Nanobody mutants against a putative limonene-1,2-epoxide hydrolase

A loop phenylalanine, just past a glycine-rich helix end and close to several methionines, marked the binding site on this target, a putative limonene-1,2-epoxide hydrolase from Ilumatobacteraceae. Every structure and effect described here was predicted by computer, and nothing was measured at the bench.

Target sequence: MTPLETVNDFMKRFCSGDLDHACELVTDDVEYDNVPMGKNFGPEGIKAFAGGMTGGFDSVEFIVEREAATGNIVMNERIDRFVRGEQVFDLAVVGVFEVTDDGKISLWRDYFDMGPVNEMMAALAG

Starting nanobody (VHH): EVQLVESGGGLVQPGGSLRLSCAASGFILIFGQMSWVRQAPGKGLEWIGRILFFGITDYNPSLKSLVTISRDNSKNTLYLQMNSLRAEDTATYYCARGLAGPRFDIGRLDIWGQGTTVTVSS

In silico complex, binder last:
């Protein structure tokens, strides 16, 4: 698989909710960097943080608007859509990924604005 | 160094209320899945509830009407409000951080506090 295909497969697996299956596509020391929030490492770091972020939603969808790859680096511009009952929250994200020669993601770095995140927290905390 | 420190336990009369605190250090509280768990003397662990990243709360159905979990992000502190306390609520209360999933799994809690003891007695 190309680096681009690897990243898109990872995101498909992630949104299915099967994080164990998604993490088959990452290295043991993968860096998961949510730039405004901080870094988590390894498959367990992804599962802990992402499980906390996606928990309580009926669905999460990564809607890719644009994507590009050069060598082992993949970038995408997407909307991360969180659905809970009638509530829909969209978060604009730019992701940067690195893929190893053996087809595993070693970096997942997401850039996004904390303003919308804080609005989601306020709306969902009640 | 990641640490969780519970406080606010003590002696309370039946029917009373109590708020427990859990101060987190070494990580930002909202980035963890945070749970409250209790252990009555001679009993196993009983999950009370959790608060997720965006503030969604999820409670043990048998305790849902008696407890409220909240947090104060500016103080990096988790809270457990307990009301209408009974003798059977006597326990050591722990806060813990762990891996999230669609349902609570006590086996996925990786960081625990030392606990704070609540005694409900006349």
């Amino acid at each position: 698989m190309t680096p681009l295909e690897t990243v898109n497969d990872f995101m498909k697996r992630f949104c299915s909710g099967d994080l164990d299956h998604a993490c088959e596509l990452v290295t043991d020391d993968v860096e998961y960097d949510n730039v405004p929030m901080g870094k988590n490492f390894g498959p367990e770091g992804i599962k802990a943080f992402a499980g906390g972020m996606t928990g309580g939603f009926d669905s999460v969808e990564f809607i890719v608007e644009r994507e590009a790859a050069t060598g082992n680096i993949v970038m995408n511009e997407r909307i991360d859509r969180f659905v809970r009952g009638e509530q829909v929250f969209d978060l604009a994200v730019v992701g940067v990924f690195e893929v190893t020669d053996d087809g595993k993601i070693s970096l997942w770095r997401d850039y996004f604005d904390m303003g919308p995140v804080n609005e989601m927290m306020a709306a969902l905390a009640g | 160094e990641v640490q969780l420190v519970e406080s606010g336990g003590g002696l309370v009369q039946p029917g009373g209320s109590l708020r427990l605190s859990c101060a987190a250090s070494g990580f930002i509280l909202i980035f963890g899945q945070m749970s409250w768990v209790r252990q009555a003397p001679g009993k196993g662990l009983e999950w009370i509830g959790r608060i997720l990243f965006f503030g969604i709360t999820d409670y043990n159905p048998s305790l849902k009407s008696l407890v409220t979990i909240s947090r104060d992000n500016s103080k990096n502190t988790l809270y457990l409000q307990m009301n209408s306390l009974r003798a059977e609520d006597t326990a050591t209360y722990y806060c813990a951080r762990g891996l999230a999933g669609p349902r609570f799994d006590i086996g996925r809690l990786d960081i625990w506090g030392q606990g704070t003891t609540v005694t409900v007695s006349s």

Numbering ran sequentially along each chain, without an antibody scheme. In the starting model, the first working design, the binder's CDR2 residues F53, F54 and I56 covered a largely nonpolar patch that included target M53, F57, M121 and L124. From CDR1, F31 met target M37 and F49, while L99 of CDR3 rested on target A48.

1. F54Y in CDR2 was predicted to be damaging. Binder F54 had nestled among target M53, F57, M120, M121 and L124, whereas the tyrosine mutant could not be placed reliably. The added hydroxyl probably found neither room nor a polar partner in these greasy surroundings.

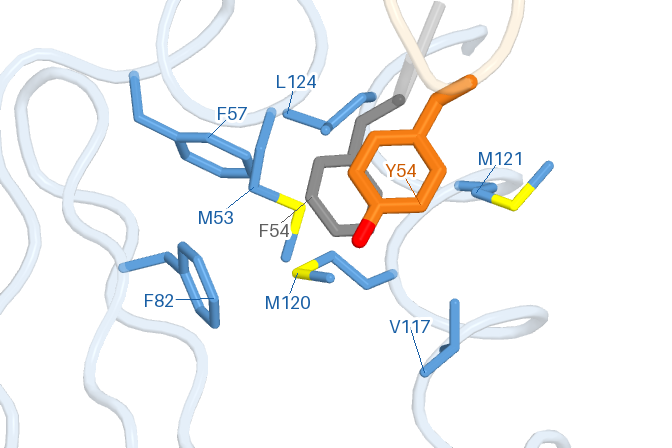
F54Y among target M53, F57, M121 and L124, with the old side chain gray, the new one orange and target residues blue. In every panel, a dashed line is a polar contact in that particular model; the description keeps to bonds found in a majority of the models.

2. L52I+G55K reduced predicted binding. In CDR2, L52 had lain against target G55, and the binder's own G55 had grazed target L124 and A125. The mutant's position was uncertain. Either branching near the backbone at 52 or a long, charged replacement for glycine could have disturbed the loop.

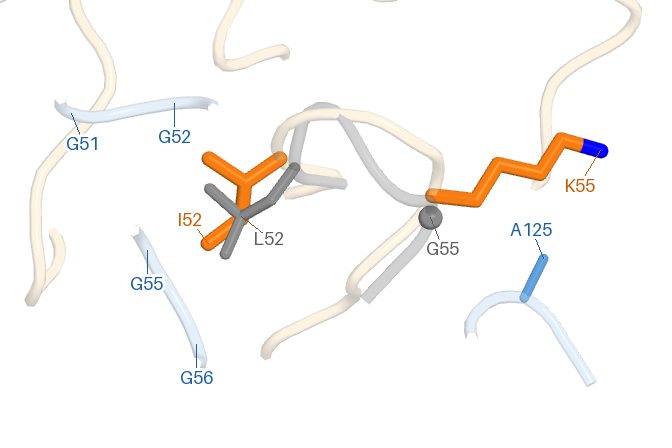
L52I+G55K overlaid on the earlier pose, near target G52, G55, G56 and A125.

3. F54D was expected to give a weaker binder. No dependable model of the complex emerged. Aspartate would replace the ring that met target M53, F57 and their neighbours with a short, charged group, which is costly to bury.

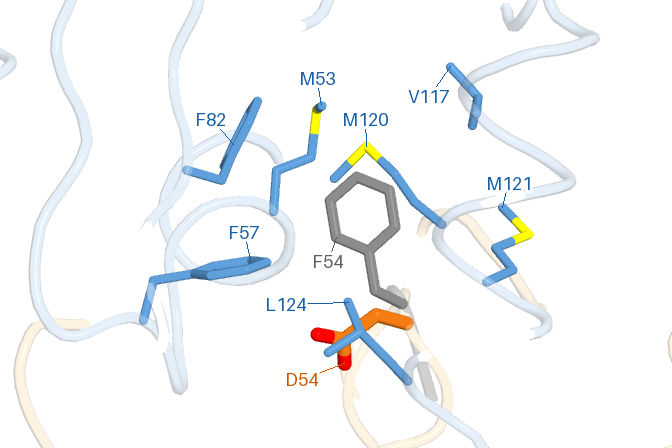
F54D overlaid on the earlier pose, with target M53, F57, M120 and L124.

4. A100L in CDR3 was predicted to destabilize the complex. Alanine had only brushed the target helix at K47, A48, G51 and G52, and with leucine the binder found no convincing placement. Those light contacts may have concealed a tight space.

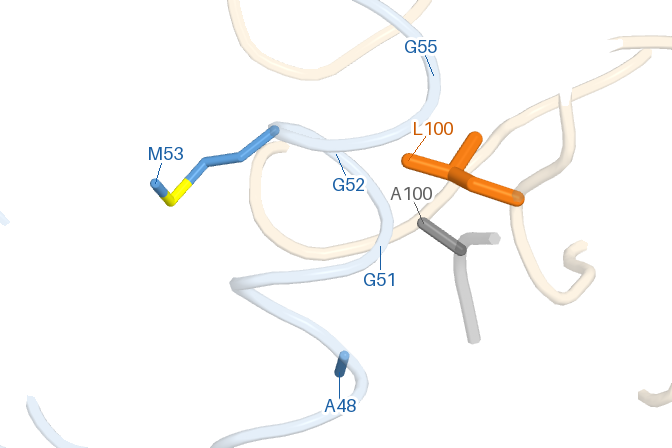
A100L beside target A48, G51, G52 and G55.

5. With L52Q+F54W, predicted binding was reduced. Binder L52 had covered target G55, and F54 had occupied the methionine-rich patch, but the mutant's contacts were too uncertain to read. Added polarity at 52, an oversized ring at 54, or both could have been responsible.

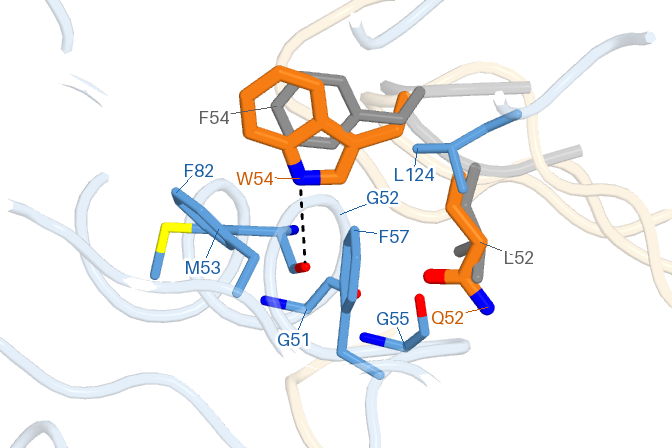
L52Q+F54W near target M53, G55, F57 and L124.

6. I56K+A100I was predicted to be damaging. Binder I56 had leaned on target G56, F57, R84 and L124, and the mutant lacked a well-defined binding mode. Lysine might have been repelled by target R84, while isoleucine at 100 might have crowded the helix.

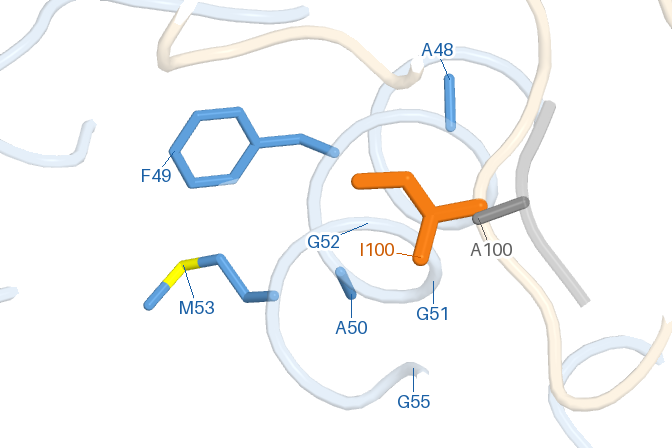
A100I overlaid on the earlier pose, beside target A48, G51 and G52.

7. A100G improved predicted binding. Where alanine had skimmed the helix, glycine formed a main-chain hydrogen bond with the backbone of target K47. Binder F31 gained contact with target G38 and a backbone hydrogen bond to target F49, which binder F53 now also touched. Removing the methyl group apparently let the loops settle more closely. This mutant became the working design.

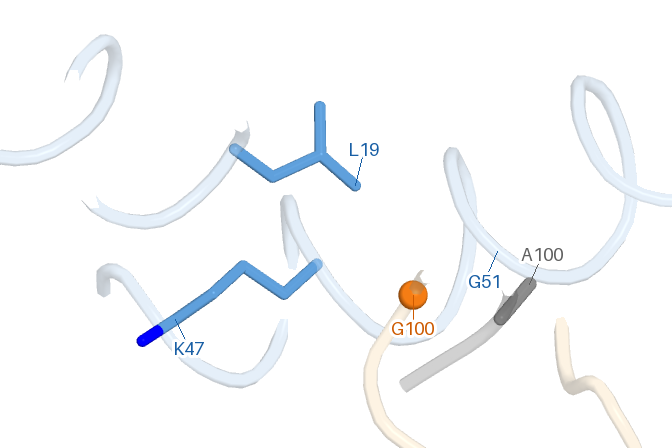
A100G near target L19, K47 and G51, with the old binder overlaid on the new pose.

8. R97M+G98Y in CDR3 was expected to make a weaker binder. Methionine kept only a trace of the arginine's contact with target A48, and tyrosine found no lasting partner where glycine had grazed that residue. Binder P102 reached target G17 and T54, but the salt bridge from binder R108 to target D20 disappeared, as did the newly gained interactions with target F49. The losses seemingly outweighed the gain.

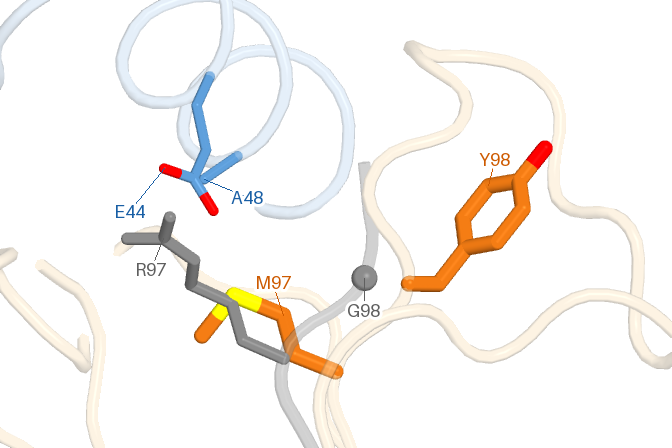
R97M+G98Y beside target E44 and A48.

9. F53Q was predicted to be severely damaging. Binder F53 had contacted target M37, F49, G52, M53, V117 and M121, with a backbone hydrogen bond to G52. The mutant could not be positioned with confidence. Glutamine has the same backbone groups, so the missing hydrophobic ring was the likelier cause.

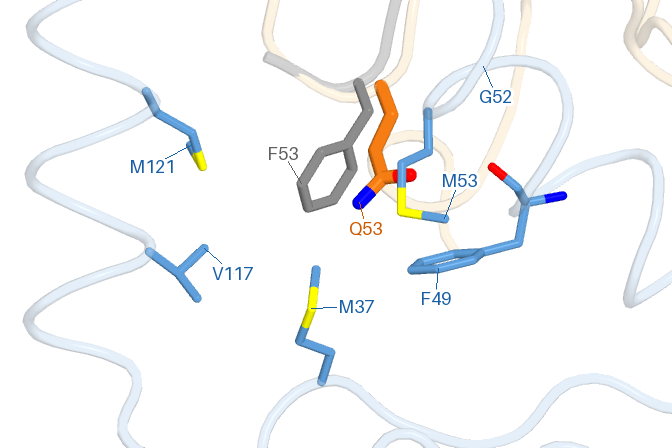
F53Q among target M37, F49, M53, V117 and M121.

10. F54H+L99I was predicted to destabilize the complex. Binder F54 had filled the nonpolar patch and L99 had run along target E44, K47 and A48, but no trustworthy arrangement replaced this one. Histidine's polarity was a plausible culprit, though its effect could not be separated from that of L99I.

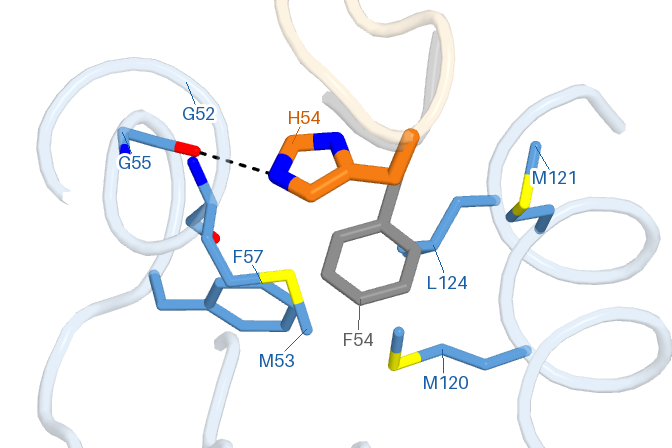
F54H among target M53, F57, M120, M121 and L124.

11. G100R sharply reduced predicted binding. Glycine had hydrogen-bonded to the backbone of target K47, whereas the arginine mutant had no reliable fit. A long, positive side chain probably suited neither the narrow space nor the nearby lysine.

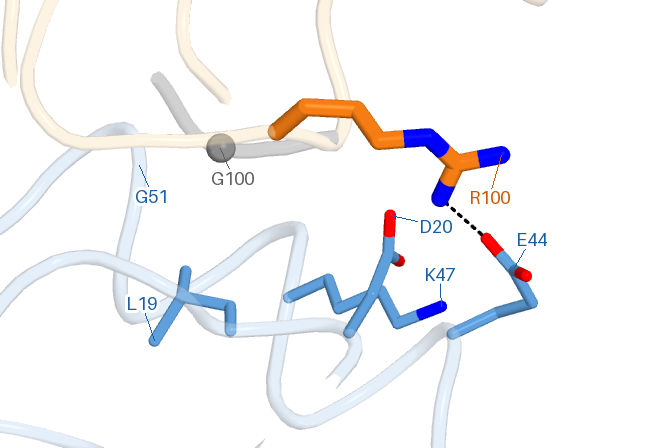
G100R near target L19, D20, E44, K47 and G51.

12. P102F in CDR3 was predicted to be advantageous. Proline had made no consistent contact, but phenylalanine lay against target G17, T54, S59 and V60. The larger ring likely buried surface that the binder had left unused. It joined A100G in the working design.

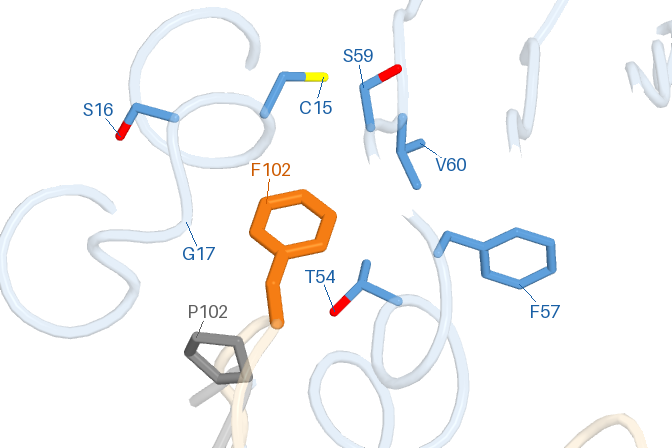
P102F beside target G17, T54, F57, S59 and V60.

13. The L52H mutant was expected to be a much weaker binder. Leucine had rested on target G52 and G55. Histidine instead met target G55 and G56 and hydrogen-bonded to the latter's backbone, while binder F54 lost contact with target F82. These modest shifts did not explain so large a drop, although burying a polar ring may have cost more than the new bond returned.

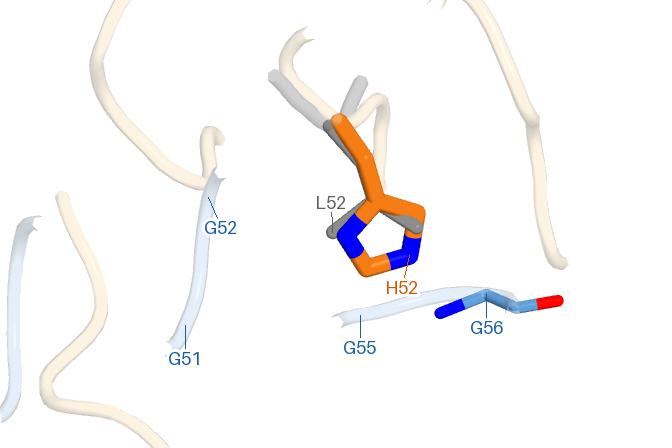
L52H against target G51, G52, G55 and G56.

14. G100S+G101Q was predicted to stabilize the complex. Serine gave up the bond to target K47 and only grazed target G51 and G55. At 101, glycine's faint contacts gave way to a glutamine that rested on target G17 and L19 and hydrogen-bonded to the backbone of target F14. Binder F102 gained backbone bonds with target T54 and G56, and binder D58 formed a salt bridge with target R84, although binder F53 and F54 lost packing on target G52 and F82, respectively. Glutamine looked like the main contributor, but neither mutation was tested alone. Both entered the working design.

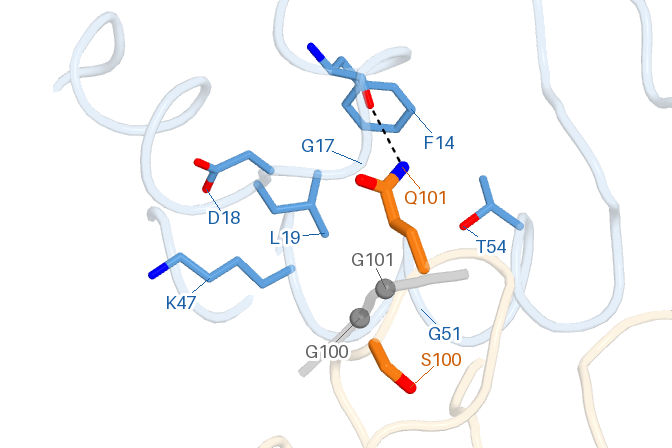
G100S+G101Q near target F14, G17, L19, K47 and G51.

15. Predicted binding was greatly reduced by G32L+F54I. In CDR1, leucine firmed up a light contact with target A48, but isoleucine at 54 no longer reached target M53 or M120. Binder R50 gained a hydrogen bond to target G55, while binder I56 lost target F57, and binder G55 and T57 lost their bonds to target G126. This suggested a poorly seated CDR2, to which either mutation could have contributed.

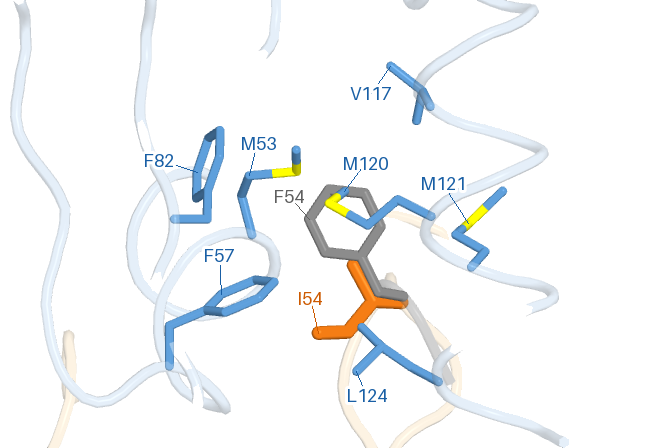
F54I among target M53, F57, M120, M121 and L124.

16. L99Y+F102S was predicted to destabilize the complex substantially. Tyrosine kept leucine's contact with target K47 but not A48. Serine retained neither the ring's packing on target G17, T54, F57, S59 and V60 nor the backbone bonds at 102. Hydrogen bonds to target G51 and G126 also vanished. Losing the ring was probably important, though the pairing left this unproven.

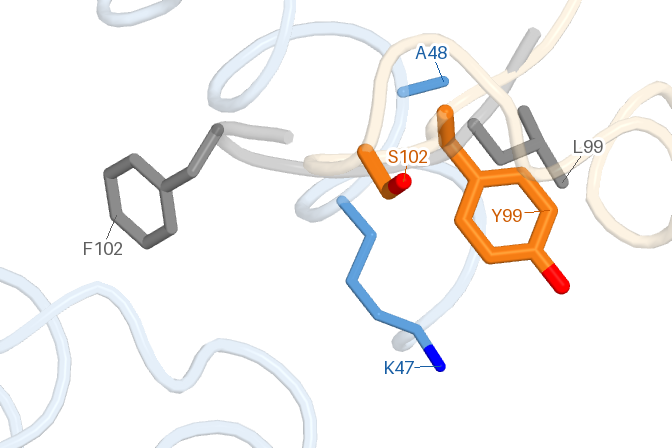
L99Y+F102S with target K47 and A48, the old binder overlaid on the new pose.

17. D58L in CDR2 was predicted to be highly damaging. Binder D58 had paired with target R84, and the leucine mutant yielded no credible placement. An uncharged side chain cannot make that salt bridge, which presumably helped hold the edge of the interface.

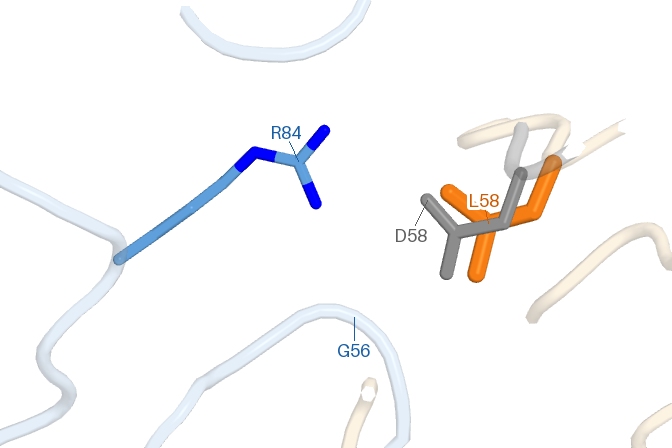
D58L beside target G56 and R84.

The best design was mutant 14, carrying A100S+G101Q+P102F relative to the start. Its predicted binding was greatly improved over the starting nanobody, with moderate confidence in the modelled interface.

Final sequence: EVQLVESGGGLVQPGGSLRLSCAASGFILIFGQMSWVRQAPGKGLEWIGRILFFGITDYNPSLKSLVTISRDNSKNTLYLQMNSLRAEDTATYYCARGLSQFRFDIGRLDIWGQGTTVTVSS

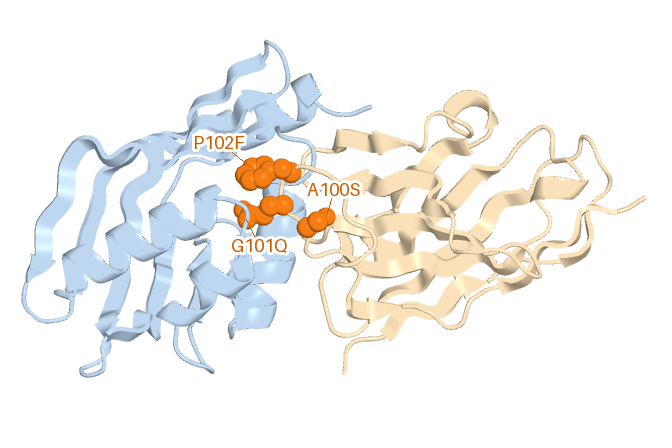
The final complex, with the target pale blue, the binder pale orange and side chains that differ from the start as orange spheres.

Overall, the predictions favored a hydrophobic CDR2 with phenylalanines at 53 and 54 against the target's methionine-rich patch, and aspartate at 58 facing target R84. Leucine was preferred at 52. Binder I56, R97 and L99 supplied further packing, but were changed only in pairs, so their individual importance remained uncertain. In CDR3, the favored arrangement was glycine or serine at 100, glutamine at 101 (tested only alongside that serine) reaching the target's backbone, and phenylalanine at 102. The changes to avoid, by these predictions, were polar or charged replacements at 52 to 54, even one as conservative as F54Y, bulky side chains at 100, and loss of the acid at 58.